Antibody Fv substitutions against a Caballeronia HigA antitoxin

An arginine stands out in the N-terminal loop of this target, a HigA family addiction module antitoxin from an unclassified Caballeronia (the sequence may be one domain of it). The site comprised that loop, another short loop and neighbouring helices rich in charged side chains. Every structure and outcome below was computed, and none was measured.

Target sequence: MQTHPARTPGTALKDLLEKNQLKQSEAAKKLEISEALLSLMIKDKARITTDMAVKIERVIGGSADQLVYPQLVADLAKAREAA

Starting Fv: VH: DVQLQESGPSLVKPSQTLSLTCSVTGDVSEYSGWSWIRKFPGNRLEYMGYVWYAGVTFYNPSLKSRISITRDTSKNQYYLDLNSVTTEDTATYYCANDSLEYWGQGTLVTVSA VL: DIVLTQSPATLSVTPGNSVSLSCRASQSISDDLHWYQQKSHESPRLLIKYARILQSGIPSRFSGSGSGTDFTLSINSVETEDFGMYFCQQSITLPLTFGGGTKLEIK

This is the structural model for those sequences.
Amino acid sequence: MQTHPARTPGTALKDLLEKNQLKQSEAAKKLEISEALLSLMIKDKARITTDMAVKIERVIGGSADQLVYPQLVADLAKAREAA
Amino acid sequence: DVQLQESGPSLVKPSQTLSLTCSVTGDVSEYSGWSWIRKFPGNRLEYMGYVWYAGVTFYNPSLKSRISITRDTSKNQYYLDLNSVTTEDTATYYCANDSLEYWGQGTLVTVSA
Amino acid sequence: DIVLTQSPATLSVTPGNSVSLSCRASQSISDDLHWYQQKSHESPRLLIKYARILQSGIPSRFSGSGSGTDFTLSINSVETEDFGMYFCQQSITLPLTFGGGTKLEIK
Repeated sequence: MQTHPARTPGTALKDLLEKNQLKQSEAAKKLEISEALLSLMIKDKARITTDMAVKIERVIGGSADQLVYPQLVADLAKAREAA
Repeated sequence: DVQLQESGPSLVKPSQTLSLTCSVTGDVSEYSGWSWIRKFPGNRLEYMGYVWYAGVTFYNPSLKSRISITRDTSKNQYYLDLNSVTTEDTATYYCANDSLEYWGQGTLVTVSA
Repeated sequence: DIVLTQSPATLSVTPGNSVSLSCRASQSISDDLHWYQQKSHESPRLLIKYARILQSGIPSRFSGSGSGTDFTLSINSVETEDFGMYFCQQSITLPLTFGGGTKLEIK
């Protein structure tokens, strides 16, 4: 497993769209989601589910791991804090 | 989409703790991540670390025993503490987002007796 | 840590001429190499992400190439506002690291 990257899932998704020369409107159409949801994911204001991460990987490219692993790190940190 | 501003003292004495604040405005969430970078005289840049989701941090191993990065998300403020400073810690300190796309203006901190 | 070695340390050029700046990584960093410009008393300005993706607002005379260990920033027909420091930065592993910089100065 690769070490934790410095980029959040939203930042990684933004970079992926730029690498593919996709505007958010174009990416939302390809993913069959609203532009509003895509914008929230890029801003780290909506979670990227594992199903969505795999869909992004399949339809656009990149690595679903780069989107999901940072969320897991944060989830564990929150769970430990509440314990 | 974000604006960052560093603040804190410009002069710190050796052996003291250097404490800086990064104030962030714009399109942010509690899940956003923020980094500290410094530039030494002679133009060498060093990545110091970040604070991220739920207080998750990374510290450059070169600084790990001396560095602490904390946050107050209600104020959108992120704090750098660097303990036991020496003159070699004299640098311009920057805060930035996680991808290092947005940077503050930087603040020069001089460590001198 | 991944060491980024930039060359030359200083590059003197007459405006209108083209230049290339080199960044070499101590191990493969795939495409995870970014280029910054920094002028005196300013913050670093991101020019290029992922070796070749030109950022919004950056003039098209800037371009990047390379992958793996050898990367190049090219400036076609240098203009007077282009003089300053240029840094490469890798993002494949933590800690993030920067090259030592190339100073671009007027000949």

Numbering is sequential along each chain, not an antibody scheme. Binder residues are marked VH or VL, and unmarked residues belong to the target. Initially, VH Trp52 lay against the loop around Arg7, acidic CDR-H1 residues faced Lys43, Lys45 and Lys78, and CDR-L2 covered Asp15, Glu18 and Lys19. Each mutant was made from the running best, at first the starting Fv, and compared with it.

VH Gly33Glu with VH Val56Phe was predicted to weaken binding. VH Phe56 met Val73 just as the valine had, so the bigger ring found no new partner. VH Glu33 only grazed the stretch from Pro5 to Thr8, perhaps leaving a charge near the interface without compensation. Neither was kept.

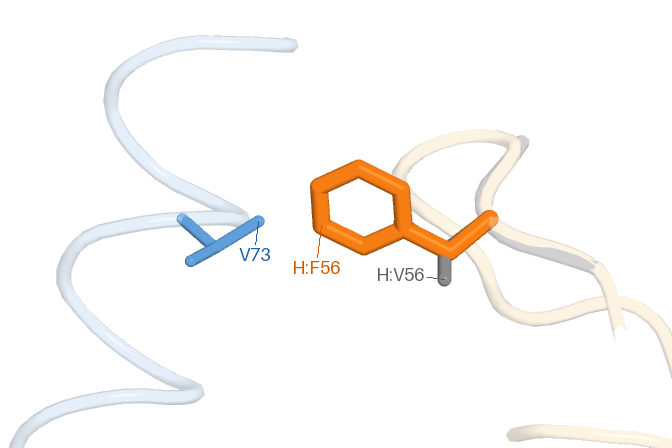
VH Val56Phe beside Val73, with the old binder laid onto the new pose, the old side chain gray, the new one orange and target residues blue. Only one of the repeated predictions is pictured each time, with dashes for its possible hydrogen bonds; the text goes by what most predictions agree on, which may be fewer bonds.

VH Gly33Ser, VH Asp98Tyr and VL Tyr50Arg together were far less likely to bind, by the model. VH Asp98 had hydrogen bonded to Thr11 and the Thr8 backbone, and VL Tyr50 to Asp15. The mutant could not be placed reliably on the target, so no new contacts could explain the result, and it was dropped.

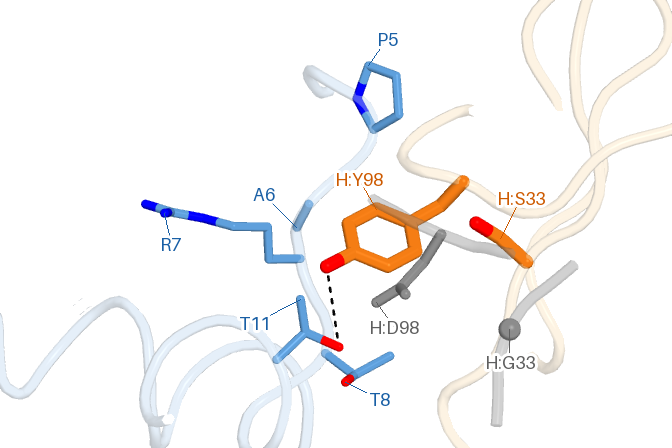
VH Asp98Tyr and VH Gly33Ser with Pro5, Ala6, Arg7, Thr8 and Thr11.

Combining VL Lys49Asn with VL Tyr50Arg was predicted to be strongly deleterious. Again no trustworthy binding mode emerged. VL Lys49, a framework residue, had formed salt bridges with Asp15 and Glu18, while the tyrosine had rested against Asp15 and Lys19. Disturbing both grips on this helix at once may have been too much, and the starting Fv stayed.

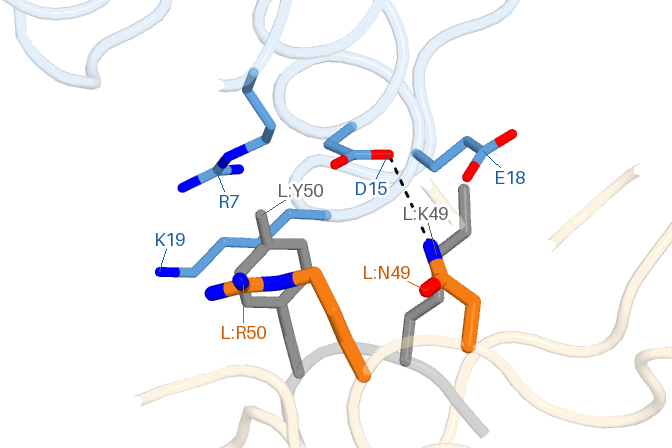
VL Tyr50Arg and VL Lys49Asn with Arg7, Asp15, Glu18 and Lys19.

VH Asp98Asn plus VH Ser99Asp was predicted to be neutral. The hydrogen bonds from VH 98 to Thr8 and Thr11 disappeared, as did the contact between VH 99 and Arg7. VH Tyr31 gained packing against Thr8, Pro9 and Gln71, which may have offset those losses. The pair was not adopted.

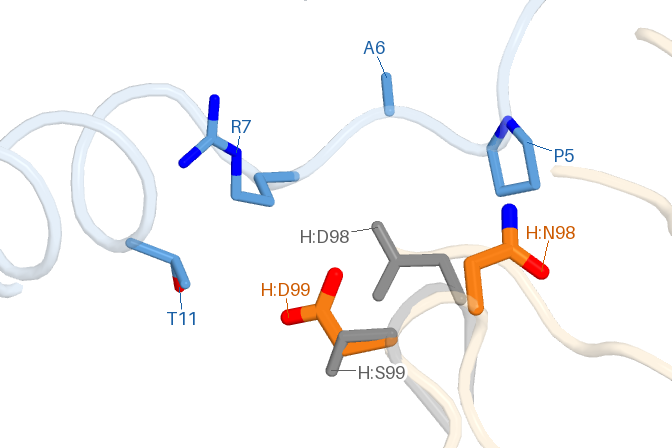
VH Asp98Asn and VH Ser99Asp near Pro5, Ala6, Arg7 and Thr11, with the old binder laid onto the new pose.

VH Gly33Ala with VL Tyr50Phe was predicted to strengthen binding greatly, and became the running best. Lacking the hydroxyl, VL Phe50 gave up the Asp15 hydrogen bond but lay along Asp15, Glu18 and Lys19. VH Ala33, like the glycine, hardly reached Thr8. Elsewhere, VH Tyr31 gained a hydrogen bond to Asp75, and VH Tyr50 one to the Pro5 backbone. Alanine restricts backbone freedom and may have steadied CDR-H1, but the direct contacts did not explain so large a gain.

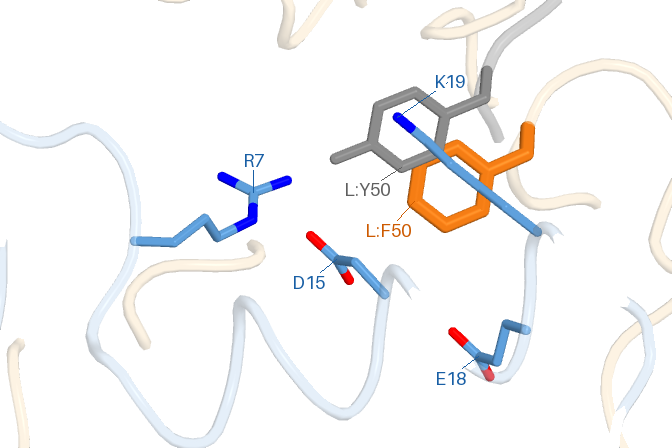
VL Tyr50Phe with Arg7, Asp15, Glu18 and Lys19.

By the model, VH Asp27Gly with VH Ser99Tyr was much less likely to bind. VH Tyr99 reached beyond Arg7 to Thr11 and hydrogen bonded to Asp15, but the glycine surrendered salt bridges to Lys43 and Lys45. The Fv shifted, and VH Ser29 lost hold of Asp44. Extra contacts in CDR-H3 apparently could not pay for a loosened CDR-H1, and both substitutions were discarded.

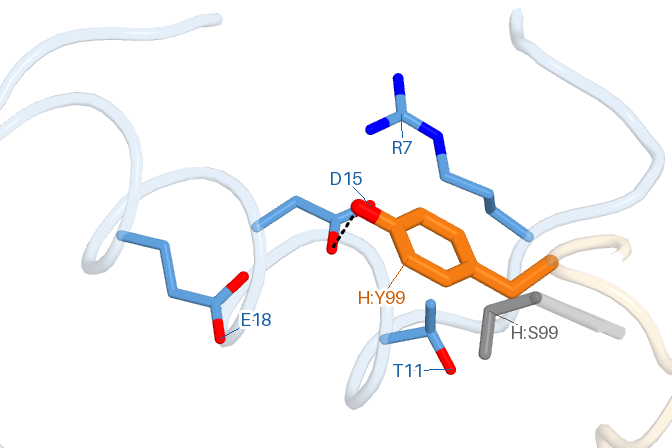
VH Ser99Tyr with Arg7, Thr11, Asp15 and Glu18.

The mutant carrying VH Phe58His and VH Glu101Asp was predicted to be deleterious. The shorter acid preserved the salt bridge to Lys14. The smaller, more polar histidine only brushed His4, where the phenylalanine had packed, and VH Trp52 lost Arg7. A poorer fit around the N-terminal loop seemed the likelier cause, and the running best stood.

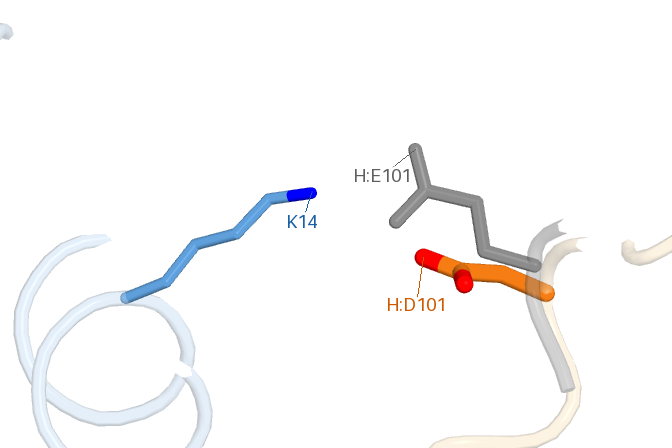
VH Glu101Asp beside Lys14.

Weaker binding was predicted for VH Asp27Thr with VH Trp52Tyr. Threonine kept neither salt bridge to Lys43 and Lys45. The tryptophan had spanned Pro5, Arg7, Thr8, Pro9, Pro70 and Ala74, whereas the tyrosine met Ala6, Tyr69 and Val73 in a shifted pose. Either loss could have been responsible, and neither substitution went forward.

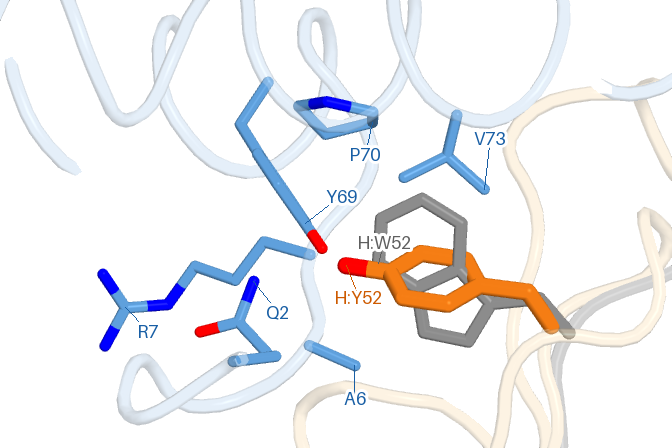
VH Trp52Tyr with Ala6, Arg7, Tyr69, Pro70 and Val73, with the old binder laid onto the new pose.

VH Ser29Glu with the reversion VL Phe50Tyr was predicted to be beneficial, giving a new running best. VH Glu29 traded the serine's hydrogen bond to the Asp44 backbone for a salt bridge with Lys45. CDR-H1 changed partners around it: VH Ser32 took up Asp44, VH Glu30 moved from Lys78 to Lys43, and VH Asp27 lost its salt bridges. VL Tyr50 regained the Asp15 hydrogen bond. The phenylalanine was thus dispensable here, hinting that VH Ala33 had mattered in the earlier gain.

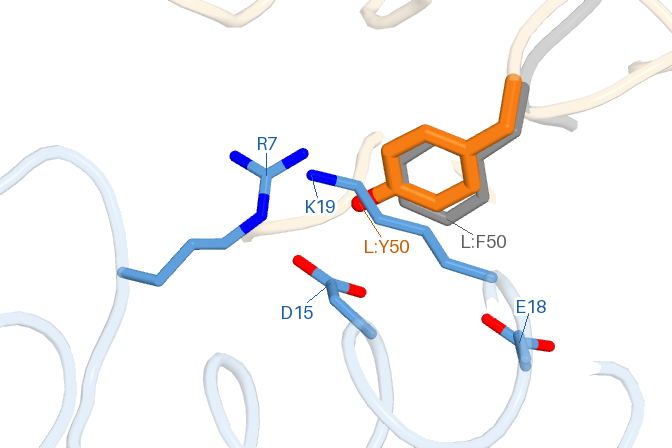
VL Phe50Tyr with Arg7, Asp15, Glu18 and Lys19.

Pairing VH Trp52Tyr with VH Ser99Asn was predicted to weaken binding. The asparagine hydrogen bonded to Asp15, whereas the serine had merely skimmed Arg7. VH Tyr52, however, retained Pro5 and Thr8 while losing Arg7, Pro70, Val73 and Ala74. A single ring seemed too small to bridge loop and helix as the indole had, and the mutant was set aside.

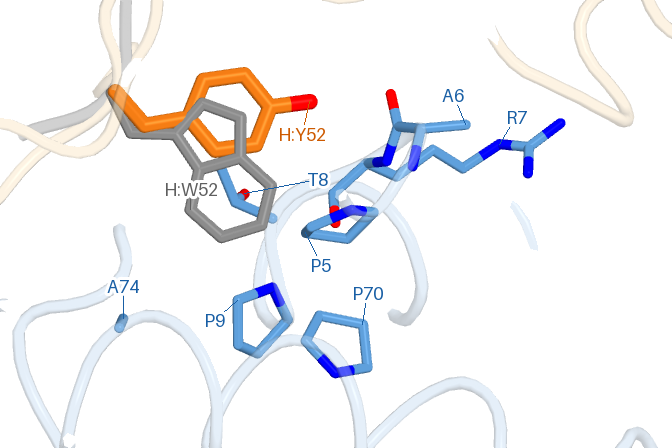
VH Trp52Tyr with Pro5, Arg7, Thr8, Pro70 and Ala74.

VH Glu30Ser, VH Ser99Asn and VL Asp32Glu together were more likely to bind, by the model, and all were carried forward. VH Ser30 let go of the Lys43 salt bridge, while VH Asn99 again bonded to Asp15, now with VH Trp52 intact. Longer by one methylene, VL Glu32 switched its salt bridge from Lys19 to Arg7. VL Asp31 took over Lys19, and the VL Ser91 backbone also bonded to Arg7. Better pairing of that arginine plausibly helped, though no substitution was tested alone.

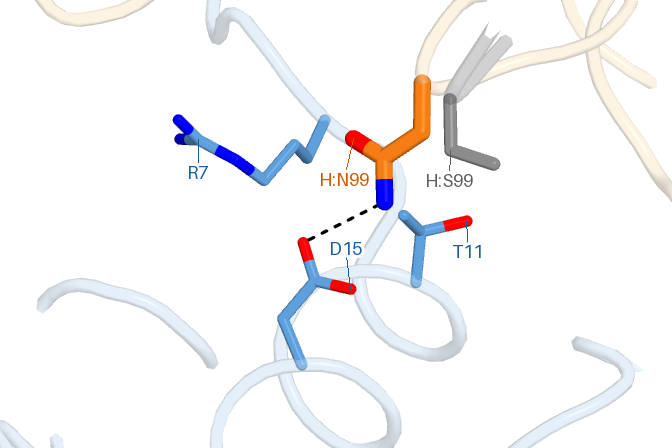
VH Ser99Asn with Arg7, Thr11 and Asp15.

VH Tyr53Val, VL Tyr50Asp and VL Ser91Trp were jointly predicted to be deleterious. The valine reached none of the tyrosine's partners, Thr8, Asp44 and Lys78. VL Asp50 kept Lys19 but lost the hydrogen bonds to Arg7 and Asp15, and VH Asn99 also parted from Asp15. New packing by VL Trp91 against Arg7 and Thr11 apparently fell short of replacing the two tyrosines, so the running best remained.

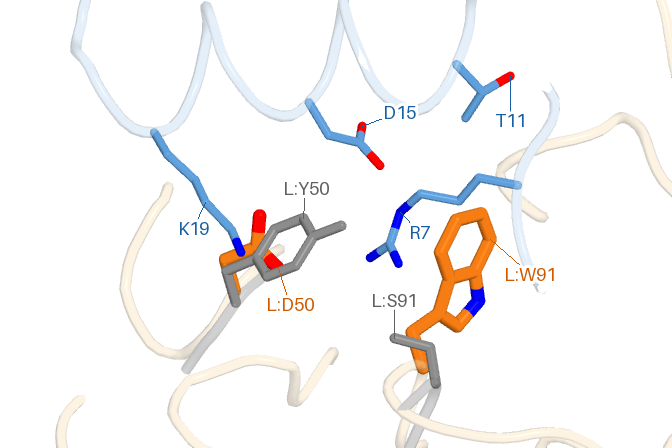
VL Ser91Trp and VL Tyr50Asp with Arg7, Thr11, Asp15 and Lys19.

For VL Tyr50Arg with VL Ser91His, the predicted effect was neutral. The arginine replaced the tyrosine's hydrogen bonds and packing with salt bridges to Asp15 and Glu18. VL His91 lay against Arg7 and bonded to the Ala6 backbone, but VL Ile53 and VL Gln55 lost contacts with the helix. The pair was not kept, though it showed that arginine at VL 50 could be tolerated in this setting, with VL Lys49 and VH Asp98 present.

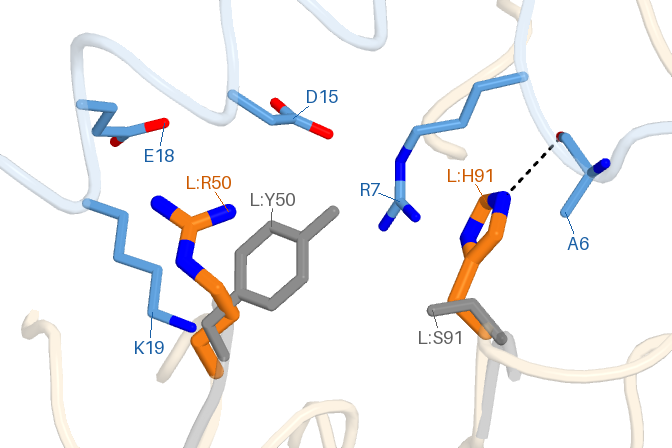
VL Tyr50Arg and VL Ser91His with Ala6, Arg7, Asp15, Glu18 and Lys19.

The combination of VH Ala54Ser, VL Asp31Ser and VL Leu94Phe was less likely to bind, by the model. VH Ser54 abandoned the alanine's packing against Ala74 and Lys78, VL Ser31 lost the Lys19 salt bridge, and VL Phe94 kept His4 but not Ala6. Each gave something up, so the cause could not be singled out, and none was retained.

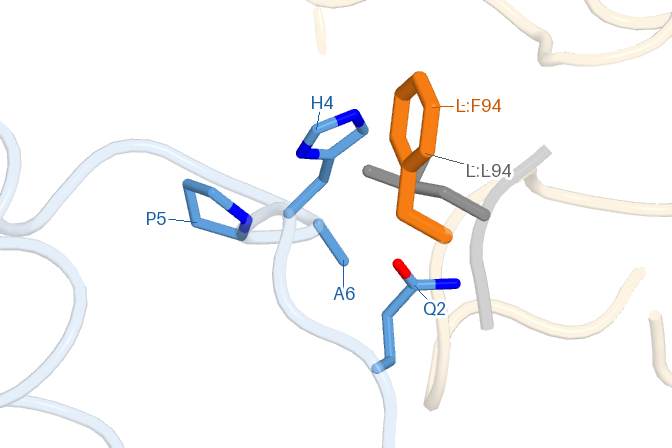
VL Leu94Phe with Gln2, His4, Pro5 and Ala6.

VH Tyr50Phe with VH Val56Thr was predicted to leave binding about unchanged. The phenylalanine exchanged a hydrogen bond to the Pro5 backbone for packing against His4. The threonine left Val73, hydrogen bonded to His4 and touched Ala77, while VH Thr57 and VH Phe58 lost His4. This looked like an even trade, and the running best was unaltered.

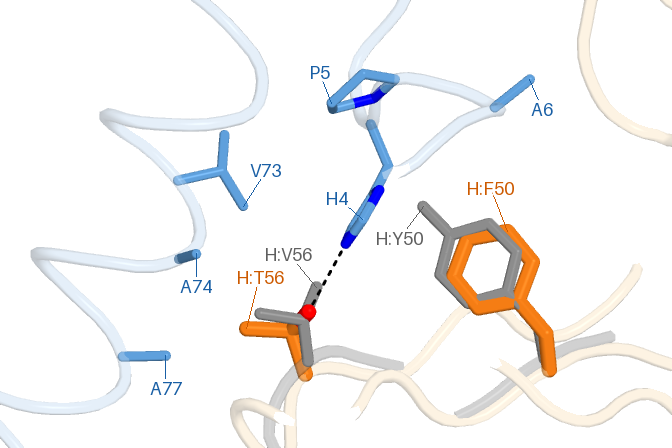
VH Val56Thr and VH Tyr50Phe with His4, Pro5, Val73 and Ala77.

VH Trp52Phe, VH Phe58Tyr and VH Asn99Asp together were predicted to weaken binding sharply. VH Tyr58 still met His4, but VH Phe52 held only the loop, losing Pro70, Val73 and Ala74. VH Asp99 put a negative charge beside Asp15 in place of a hydrogen bond. Aspartate there had been tolerated earlier, without that close approach, so any repulsion probably depended on the pose. The mutant was dropped.

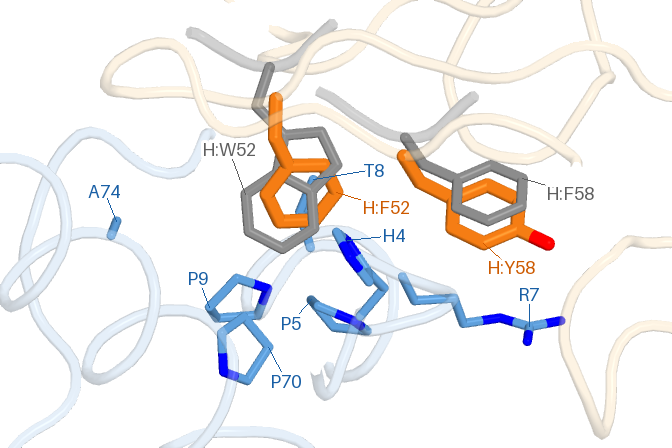
VH Trp52Phe and VH Phe58Tyr with His4, Pro5, Arg7, Thr8, Pro70 and Ala74.

A mutant with VH Ser32Tyr, VL Gln55Arg and VL Leu94Lys was predicted to be highly deleterious. VH Tyr32 pressed against Lys43 and Asp44 without the serine's hydrogen bond. VL Arg55 lost the glutamine's bond to Glu18 and found no partner, while VL Lys94 traded packing against His4 for a bond to its backbone. VH Tyr53 and VH Ala54 both left Lys78, suggesting that the disturbance spread into CDR-H2. None was kept.

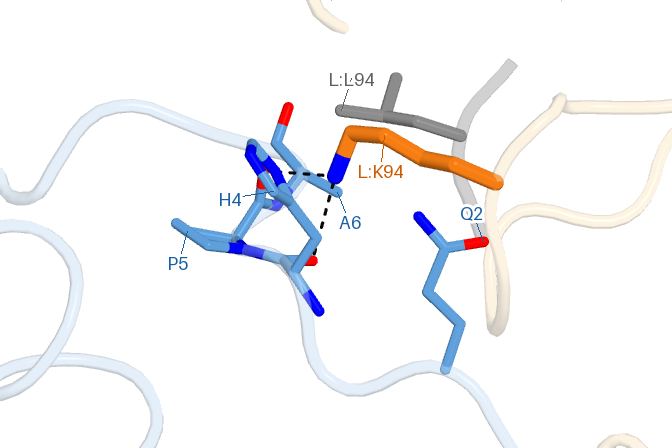
VL Leu94Lys with Gln2, His4, Pro5 and Ala6.

The best design overall carried VH Ser29Glu, VH Glu30Ser, VH Gly33Ala, VH Ser99Asn and VL Asp32Glu. By the model, it was far more likely to bind than the starting Fv, and its interface was predicted with confidence.

Final Fv: VH: DVQLQESGPSLVKPSQTLSLTCSVTGDVESYSAWSWIRKFPGNRLEYMGYVWYAGVTFYNPSLKSRISITRDTSKNQYYLDLNSVTTEDTATYYCANDNLEYWGQGTLVTVSA VL: DIVLTQSPATLSVTPGNSVSLSCRASQSISDELHWYQQKSHESPRLLIKYARILQSGIPSRFSGSGSGTDFTLSINSVETEDFGMYFCQQSITLPLTFGGGTKLEIK

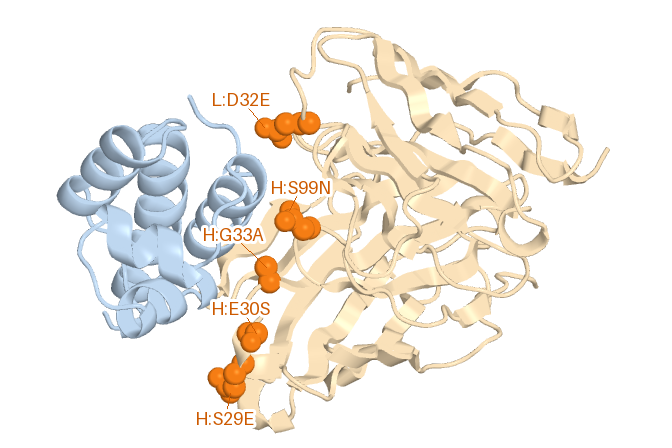
The whole final complex, with the target pale blue, the binder pale orange and side chains that differ from the start as orange spheres.

The predictions favored tryptophan at VH 52, bridging the N-terminal loop and the nonpolar patch of Pro70, Val73 and Ala74; every mutant with a smaller ring there fared worse. Around it they favored tyrosine at VH 53, alanine at VH 33 and VH 54, and hydrophobic side chains at VH 58 and VL 94 against His4. The charged surface was best matched by acids at VL 32 for Arg7, VL 31 for Lys19 and VH 29 for Lys45, and by VL Lys49 for Asp15 and Glu18. Neutral hydrogen bonding partners completed the fit: VH Ser32 for Asp44, VH Asn99 and VL Tyr50 for Asp15, and VL Gln55 for Glu18.

The predictions argued against an acid close to Asp15, against bulk at VH 32, and against leaving Lys45 unpaired. VH 50 and VH 56 looked more forgiving. Since substitutions always came in groups, these preferences remain inferences about combinations.